Researcher: The binder covers a surface of short helices and loops, where exposed tyrosines and methionines lie among acidic and polar side chains. The target is an Ltp family lipoprotein from Nocardioides, possibly just one domain of it, and the binder is a 79-residue minibinder.

Target: MTASQENAIKSAESYLDMSGFSRQGLIDQLSSQYGDDYPRADAIFAVNHLDVDWNAEAVESAESYLDMSGFSRQGLIDQLSSQYGDQYTVAQATYAANKVGL

Starting binder: MSDREYRRRLLRLLRKRVFRAAEAMGADVELPPLPDDPDDEDALFEEALGIAKELIKKGAKTSPKAAQALEKFVKRIVR

Here is the predicted structure of the unmutated complex.
Amino acid sequence: MTASQENAIKSAESYLDMSGFSRQGLIDQLSSQYGDDYPRADAIFAVNHLDVDWNAEAVESAESYLDMSGFSRQGLIDQLSSQYGDQYTVAQATYAANKVGL
Amino acid sequence: MSDREYRRRLLRLLRKRVFRAAEAMGADVELPPLPDDPDDEDALFEEALGIAKELIKKGAKTSPKAAQALEKFVKRIVR
């Protein structure tokens, strides 16, 4: 592995320890110039290397939102799956809504 | 994770979410590159938060989905 790949993995691990992330949201976070500014290929490599359970991440994010306020089922699914929100797939967001009892 | 590392990650997360919302709204925002070890992370966080609040207000009519997504994220992190 290159040093950039190793550092991207460490950064990805730190973000996942901080909160739930979707696959696309984590790749975007690592590769954004306003985030960590890794080359996109290295961000993708890092995320694939970690073999994340994205359904479990979606549940973690859903729990975090519900700790802060109430959501309708569709409101939570929309926030979790929006291109402007957390960028989970609709299937992952739906799984998370079911898991948290909405 | 240390408190300082958490705050560093949160700052980068907020900045990326602000930029994404601005992009969705077609708005320009002034977010200069971060130095590797910023001197005043609290000031940088407050700056990014101020921009976020402005985008939420500006986008409420023109880009409501982007504004709502940013607003819900900000409420989650600010408490």

Modeller: Every structure and outcome here is a computed prediction, not an assay result. Each candidate is compared with the reference, the best design so far.

Researcher: The binder's Arg9, in helix 1, lies against the target's Ser11, Ser14, Tyr15 and Met18 and forms a salt bridge with Asp36. True or false: Arg9Gln and the reference are predicted to bind about equally?

Modeller: False; its predicted binding is weaker, so the change is dropped. Glutamine loses Ser11 and Asp36, and the binder's Leu13 leaves the target's Gln29. The site probably rewards arginine's reach and positive charge.

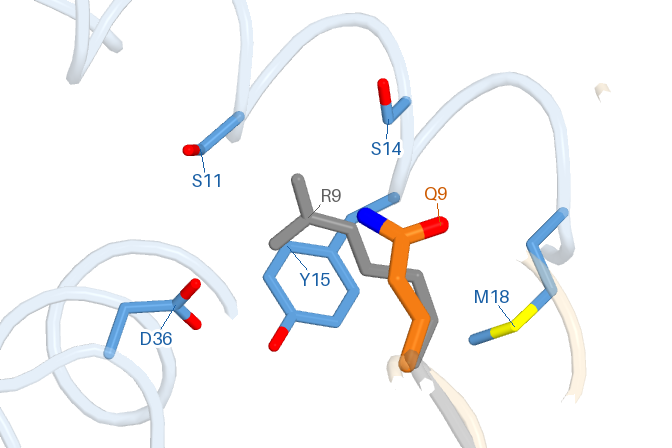
Arg9Gln beside the target's Ser11, Ser14, Tyr15, Met18 and Asp36, with the old side chain gray, the new one orange and target residues blue. Here and below, any dashes link polar atoms that lie close in one sampled model; some don't hold up in repeat predictions, and the text doesn't count them.

Researcher: Arg17, also in helix 1, hydrogen-bonds to the backbone of the target's Gly85 and pairs with Asp86. Is Arg17Pro expected to keep, gain or lose binding?

Modeller: It is likely to lose a great deal, and is rejected. No reliable bound arrangement emerges. Proline cannot make those polar contacts and, lacking a backbone NH, probably disrupts the helix.

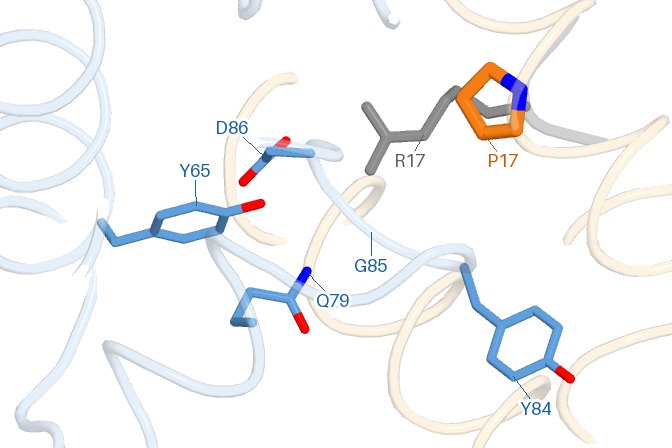
Arg17Pro laid onto the reference's pose, near the target's Tyr84, Gly85 and Asp86.

Researcher: At that same position facing Gly85 and Asp86, does Arg17Lys reduce predicted binding?

Modeller: No, it holds. Lysine makes the same hydrogen bond and salt bridge, and the binder's Leu10 picks up the target's Met18. Either long, positive side chain seems to serve. Ties leave the reference unchanged, so arginine stays.

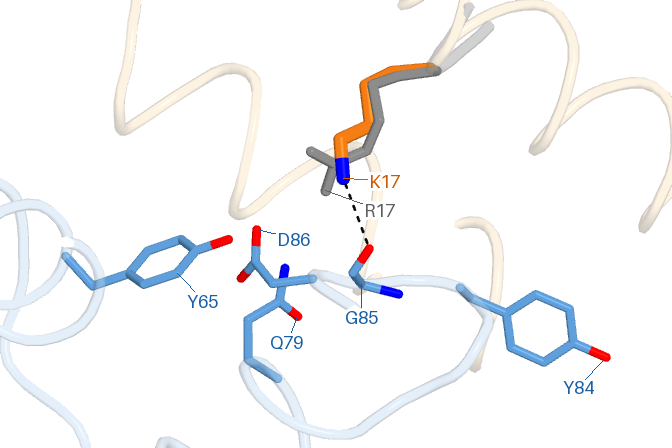
Arg17Lys near the target's Tyr84, Gly85 and Asp86.

Researcher: The binder's Lys72, in helix 3, rests on the target's Phe71 and Gln79. With Lys72Leu, is the binder predicted to become less sticky toward the target?

Modeller: No, stickier in the model, and this becomes the reference. Leucine keeps both neighbours and adds Tyr65. An aromatic patch probably suits a nonpolar side chain better than a charged one. Elsewhere, the binder's Leu10 gains Met18 and Leu13 gains Tyr15, while Arg17 loses its Asp86 salt bridge and Arg76 leaves Tyr65.

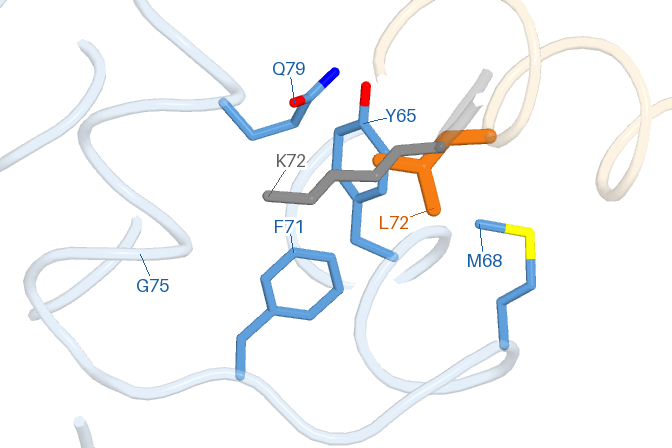
Lys72Leu among the target's Tyr65, Met68, Phe71 and Gln79.

Researcher: Phe19, in the binder's helix 1, leans on the target's Tyr34. Is Phe19Lys a poorer binder in the predictions?

Modeller: No, it is computed to be equivalent, so Phe19 remains. Lysine still meets Tyr34, presumably through its hydrocarbon stem. The binder's Lys16 gains Ser32 and Arg20 gains Tyr84, while Arg12 loses a salt bridge to Asp36.

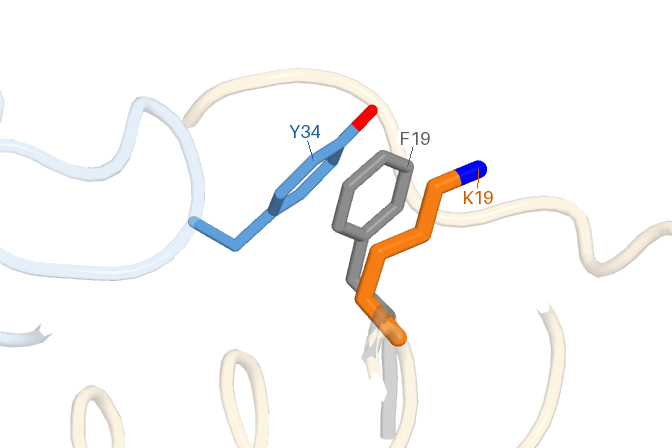
Phe19Lys beside the target's Tyr34.

Researcher: The binder's loop residue Leu34 only grazes the target's Gly35, and Ala69 in helix 3 sits against Tyr84. Does Leu34Thr + Ala69Asp leave predicted binding intact?

Modeller: No, it impairs it, and neither change is kept. Threonine makes no lasting target contact. Aspartate touches Tyr84 and Gly85 and hydrogen-bonds to Gln79, Ser82 and the Gly85 backbone; the binder's Arg20 also gains Tyr84. Those bonds may not repay stripping water from a carboxylate, or losing leucine may unsettle the loop. The two effects cannot be separated.

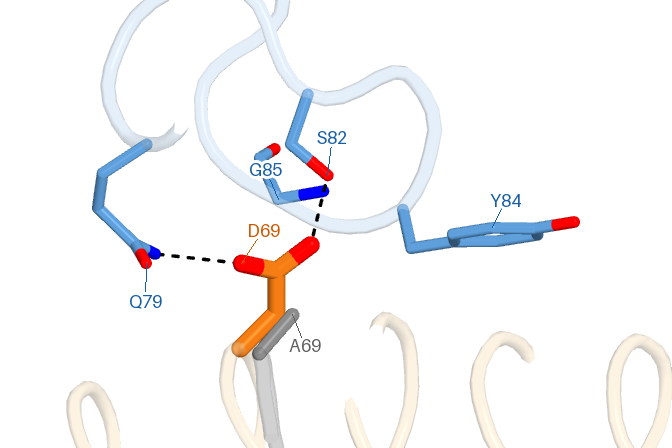
Ala69Asp among the target's Gln79, Ser82, Tyr84 and Gly85.

Researcher: The binder's Lys65, in helix 3, also lies on the target's Tyr84. My claim is that Lys65Glu and the reference bind about equally in the model. True or false?

Modeller: False; it is predicted to bind far worse and is discarded. It has no dependable placement on the target. A negative charge may be unwelcome near this loop, which carries the target's Asp86.

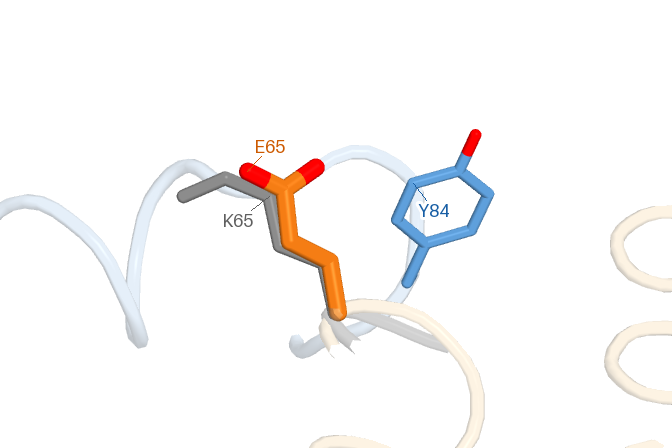
Lys65Glu laid onto the reference's pose, beside the target's Tyr84.

Researcher: Arg76, further along the binder's helix 3, touches the target's Met68. Should Arg76Lys keep, gain or lose binding?

Modeller: It is likely to keep it, and the reference stands. Lysine also rests on Met68, probably because it offers similar length and the same charge.

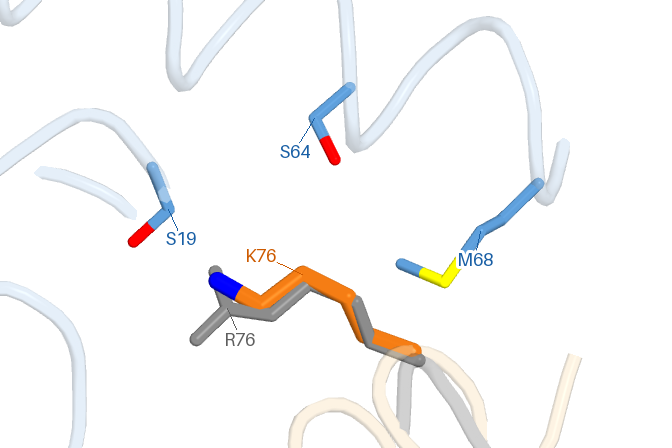
Arg76Lys near the target's Ser19, Ser64 and Met68.

Researcher: Leu31, in a binder loop, sits against the target's Tyr34. Does Leu31Glu reduce computed binding?

Modeller: Yes, it does, so leucine stays. Glutamate still reaches Tyr34, and the binder's Arg20 even adds hydrogen bonds to the backbone of Tyr84 and Gly85. The contacts don't explain the loss, though a carboxylate is plausibly a poorer partner for the ring.

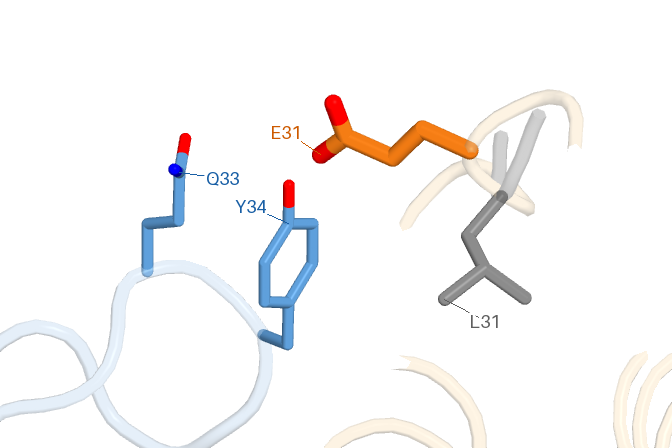
Leu31Glu beside the target's Gln33 and Tyr34.

Researcher: Returning to the binder's Phe19 on the target's Tyr34, does Phe19Gln make the modelled binder less sticky?

Modeller: No, it is predicted to be equally sticky, and is not adopted. Glutamine keeps the Tyr34 contact, with the same shifts elsewhere as lysine. An aromatic ring appears unnecessary here.

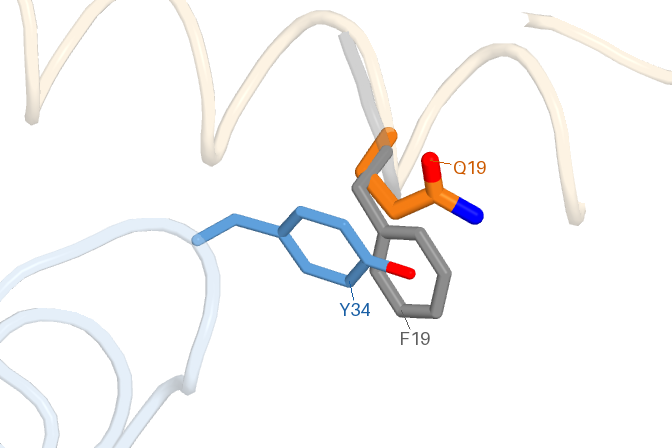
Phe19Gln beside the target's Tyr34.

Researcher: The binder's Leu13, in helix 1, nestles among the target's Tyr15, Met18, Phe21 and Gln29. Is Leu13Met expected to be a poorer binder than the reference?

Modeller: No, it is a better predicted binder and becomes the reference. Methionine contacts Tyr15 and Phe21, while Met18 and Gln29 drop away, and the binder's Arg17 regains its Asp86 salt bridge. A flexible, unbranched chain may fit the rings better, although the contacts alone don't establish that.

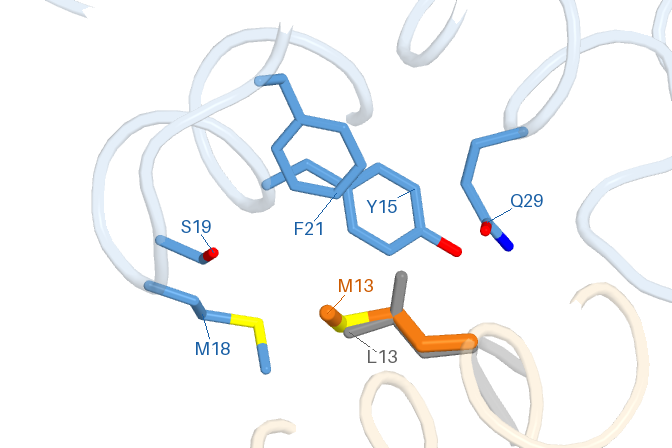
Leu13Met among the target's Tyr15, Met18, Phe21 and Gln29.

Researcher: Back at the binder's Lys65, against the target's Tyr84, does Lys65Gln leave predicted binding intact?

Modeller: Yes, essentially untouched, and lysine is retained. Glutamine also lies on Tyr84. Since it resembles glutamate in size, the earlier penalty probably comes from adding negative charge rather than removing positive charge.

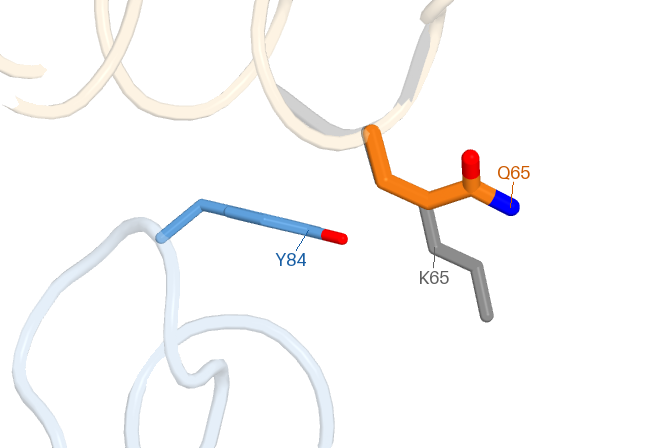
Lys65Gln beside the target's Tyr84.

Researcher: Lys16, in the binder's helix 1, touches the target's Gln29. True or false: Lys16Ser and the reference are expected to bind about equally?

Modeller: True, about equally in the model, so the reference stands. Serine hydrogen-bonds to Gln29, Ser32 and the Gly35 backbone. The binder's Arg20 gains a bond to the Gly85 backbone, while Arg17 loses its salt bridge. The new bonds may merely replace ones to water.

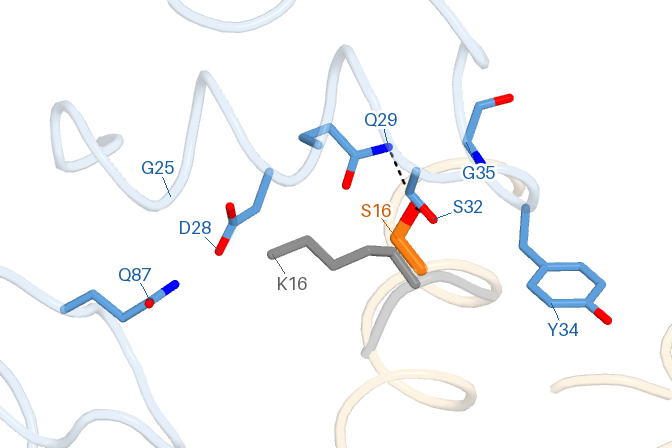
Lys16Ser near the target's Gln29, Ser32 and Gly35.

Researcher: The binder's Leu31 touches the target's Tyr34, and Ala69 touches Tyr84. Is Leu31Pro + Ala69Val expected to keep, gain or lose binding?

Modeller: It is likely to keep it, and neither change carries forward. Each new residue meets the same tyrosine. The binder's Glu30 gains a hydrogen bond to Tyr34 and Arg17 touches Gly85, while Lys65 leaves Tyr84. Compact nonpolar residues seem acceptable, at least in combination, and a loop usually accommodates proline better than a helix.

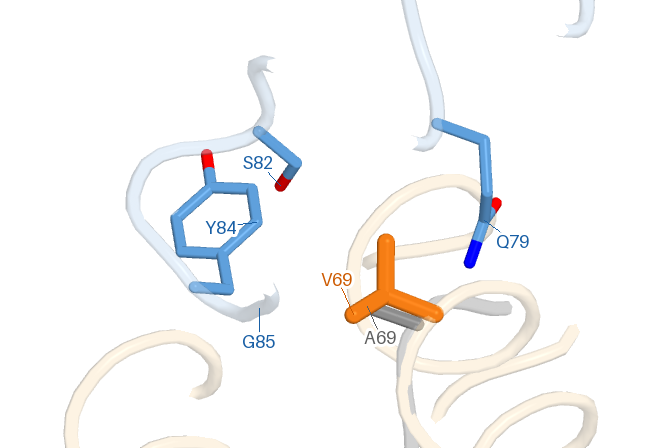
Ala69Val among the target's Gln79, Ser82, Tyr84 and Gly85.

Researcher: With the binder's Lys16 on the target's Gln29 and Leu31 on Tyr34, does Lys16His + Leu31Ile reduce predicted binding?

Modeller: No, it increases it, and both changes enter the reference. Histidine lies against Asp28, Gln29 and Ser32, hydrogen-bonding to Ser32, while isoleucine keeps Tyr34. The binder's Arg20 gains bonds to the Tyr84 and Gly85 backbone; Arg9 loses a bond to Ser11, and Arg17 its salt bridge. A polar ring may fill this site well, but neither change can be credited alone.

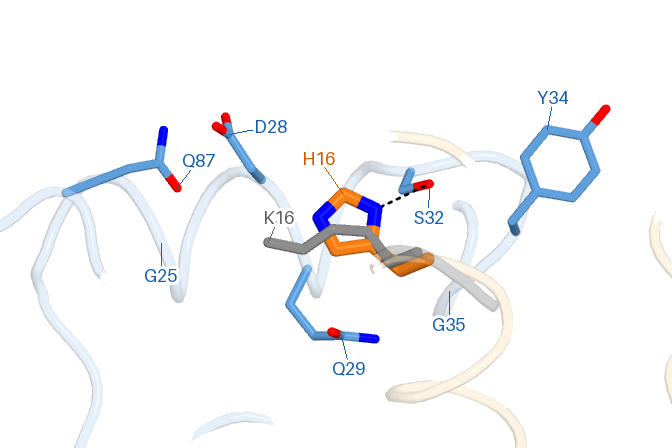
Lys16His near the target's Asp28, Gln29 and Ser32.

Researcher: The binder's Leu10, in helix 1, touches the target's Met18. With Leu10Met, is the binder expected to be less sticky?

Modeller: No, equally sticky by prediction, so leucine stays. Methionine makes the same contact, suggesting that either nonpolar chain covers Met18 adequately.

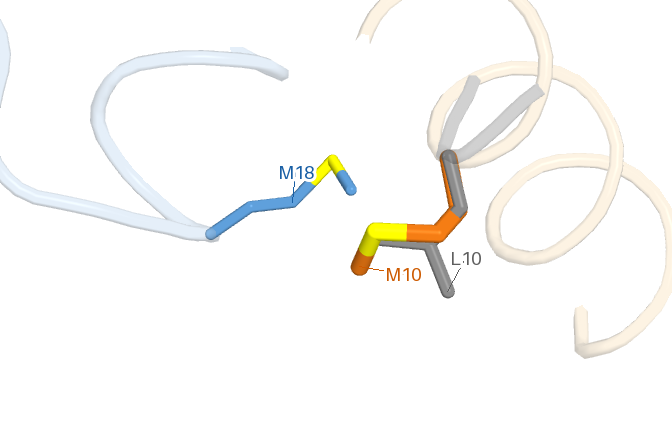
Leu10Met beside the target's Met18.

Researcher: The binder's Phe19 still rests on the target's Tyr34. Is Phe19Trp a poorer predicted binder than the reference?

Modeller: No, an equivalent one, and it is not adopted. The larger ring finds only Tyr34. With lysine and glutamine also tolerated, this is probably a permissive edge position.

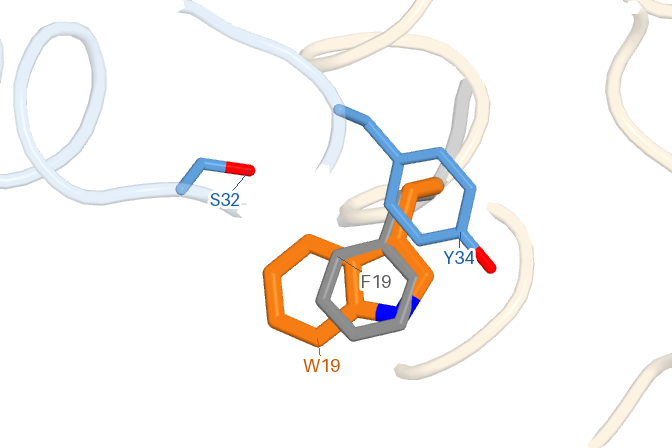
Phe19Trp near the target's Ser32 and Tyr34.

Researcher: The binder's Arg9 spans the target's Ser11, Ser14, Tyr15, Met18 and Asp36, and His16 meets Asp28, Gln29 and Ser32. Does Arg9Val + His16Lys leave predicted binding intact?

Modeller: No, it impairs it, and both are rejected. Valine reaches only Tyr15 and Met18, and lysine loses Ser32. The binder's Arg20 trades its bonds to the Tyr84 and Gly85 backbone for simple contact with Tyr84, and Arg17 touches Gly85. Losing the Asp36 salt bridge echoes Arg9Gln, but either change could contribute.

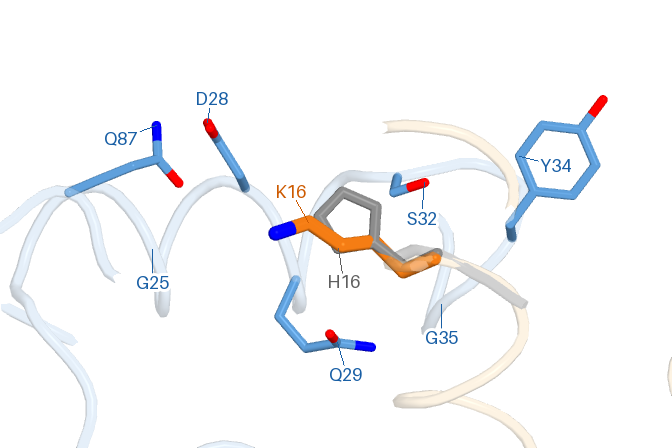
His16Lys near the target's Asp28, Gln29 and Ser32.

Researcher: Which design is best overall?

Modeller: The one carrying Leu13Met + Lys16His + Leu31Ile + Lys72Leu. It is predicted to bind far better than the starting design, with a confidently modelled interface.

Final binder: MSDREYRRRLLRMLRHRVFRAAEAMGADVEIPPLPDDPDDEDALFEEALGIAKELIKKGAKTSPKAAQALELFVKRIVR

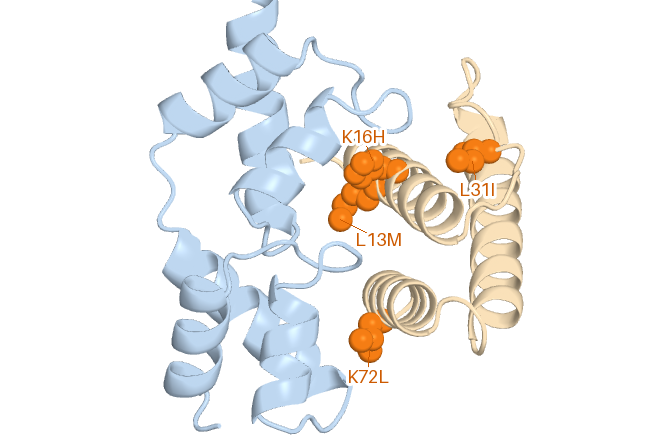
The whole final complex, with the target pale blue, the binder pale orange and side chains that differ from the start as orange spheres.

Researcher: What does this target want from a binder?

Modeller: The predictions favor nonpolar side chains on its aromatic patches, surrounded by long, positive ones. The binder's Met13 covers the target's Tyr15 and Phe21, and also Met18 in the final model, while Leu72 covers Tyr65, Phe71 and Gln79. His16 by Ser32 and Ile31 on Tyr34 are favored as a pair.

Binder position 9 does best with arginine reaching the target's Asp36, and position 17 takes arginine or lysine by the loop from Tyr84 to Asp86. The binder's Arg12 and Arg20 also make polar contacts, though neither is varied. Position 19 is permissive, 10 and 76 accept similar replacements, and 65 takes lysine or glutamine.

The predictions disfavor proline at binder position 17, shortening and neutralizing Arg9, and glutamate at 31 or 65. Aspartate at 69 is suspect too, though it appears only alongside another change. Extra hydrogen bonds alone are no guarantee of better predicted binding.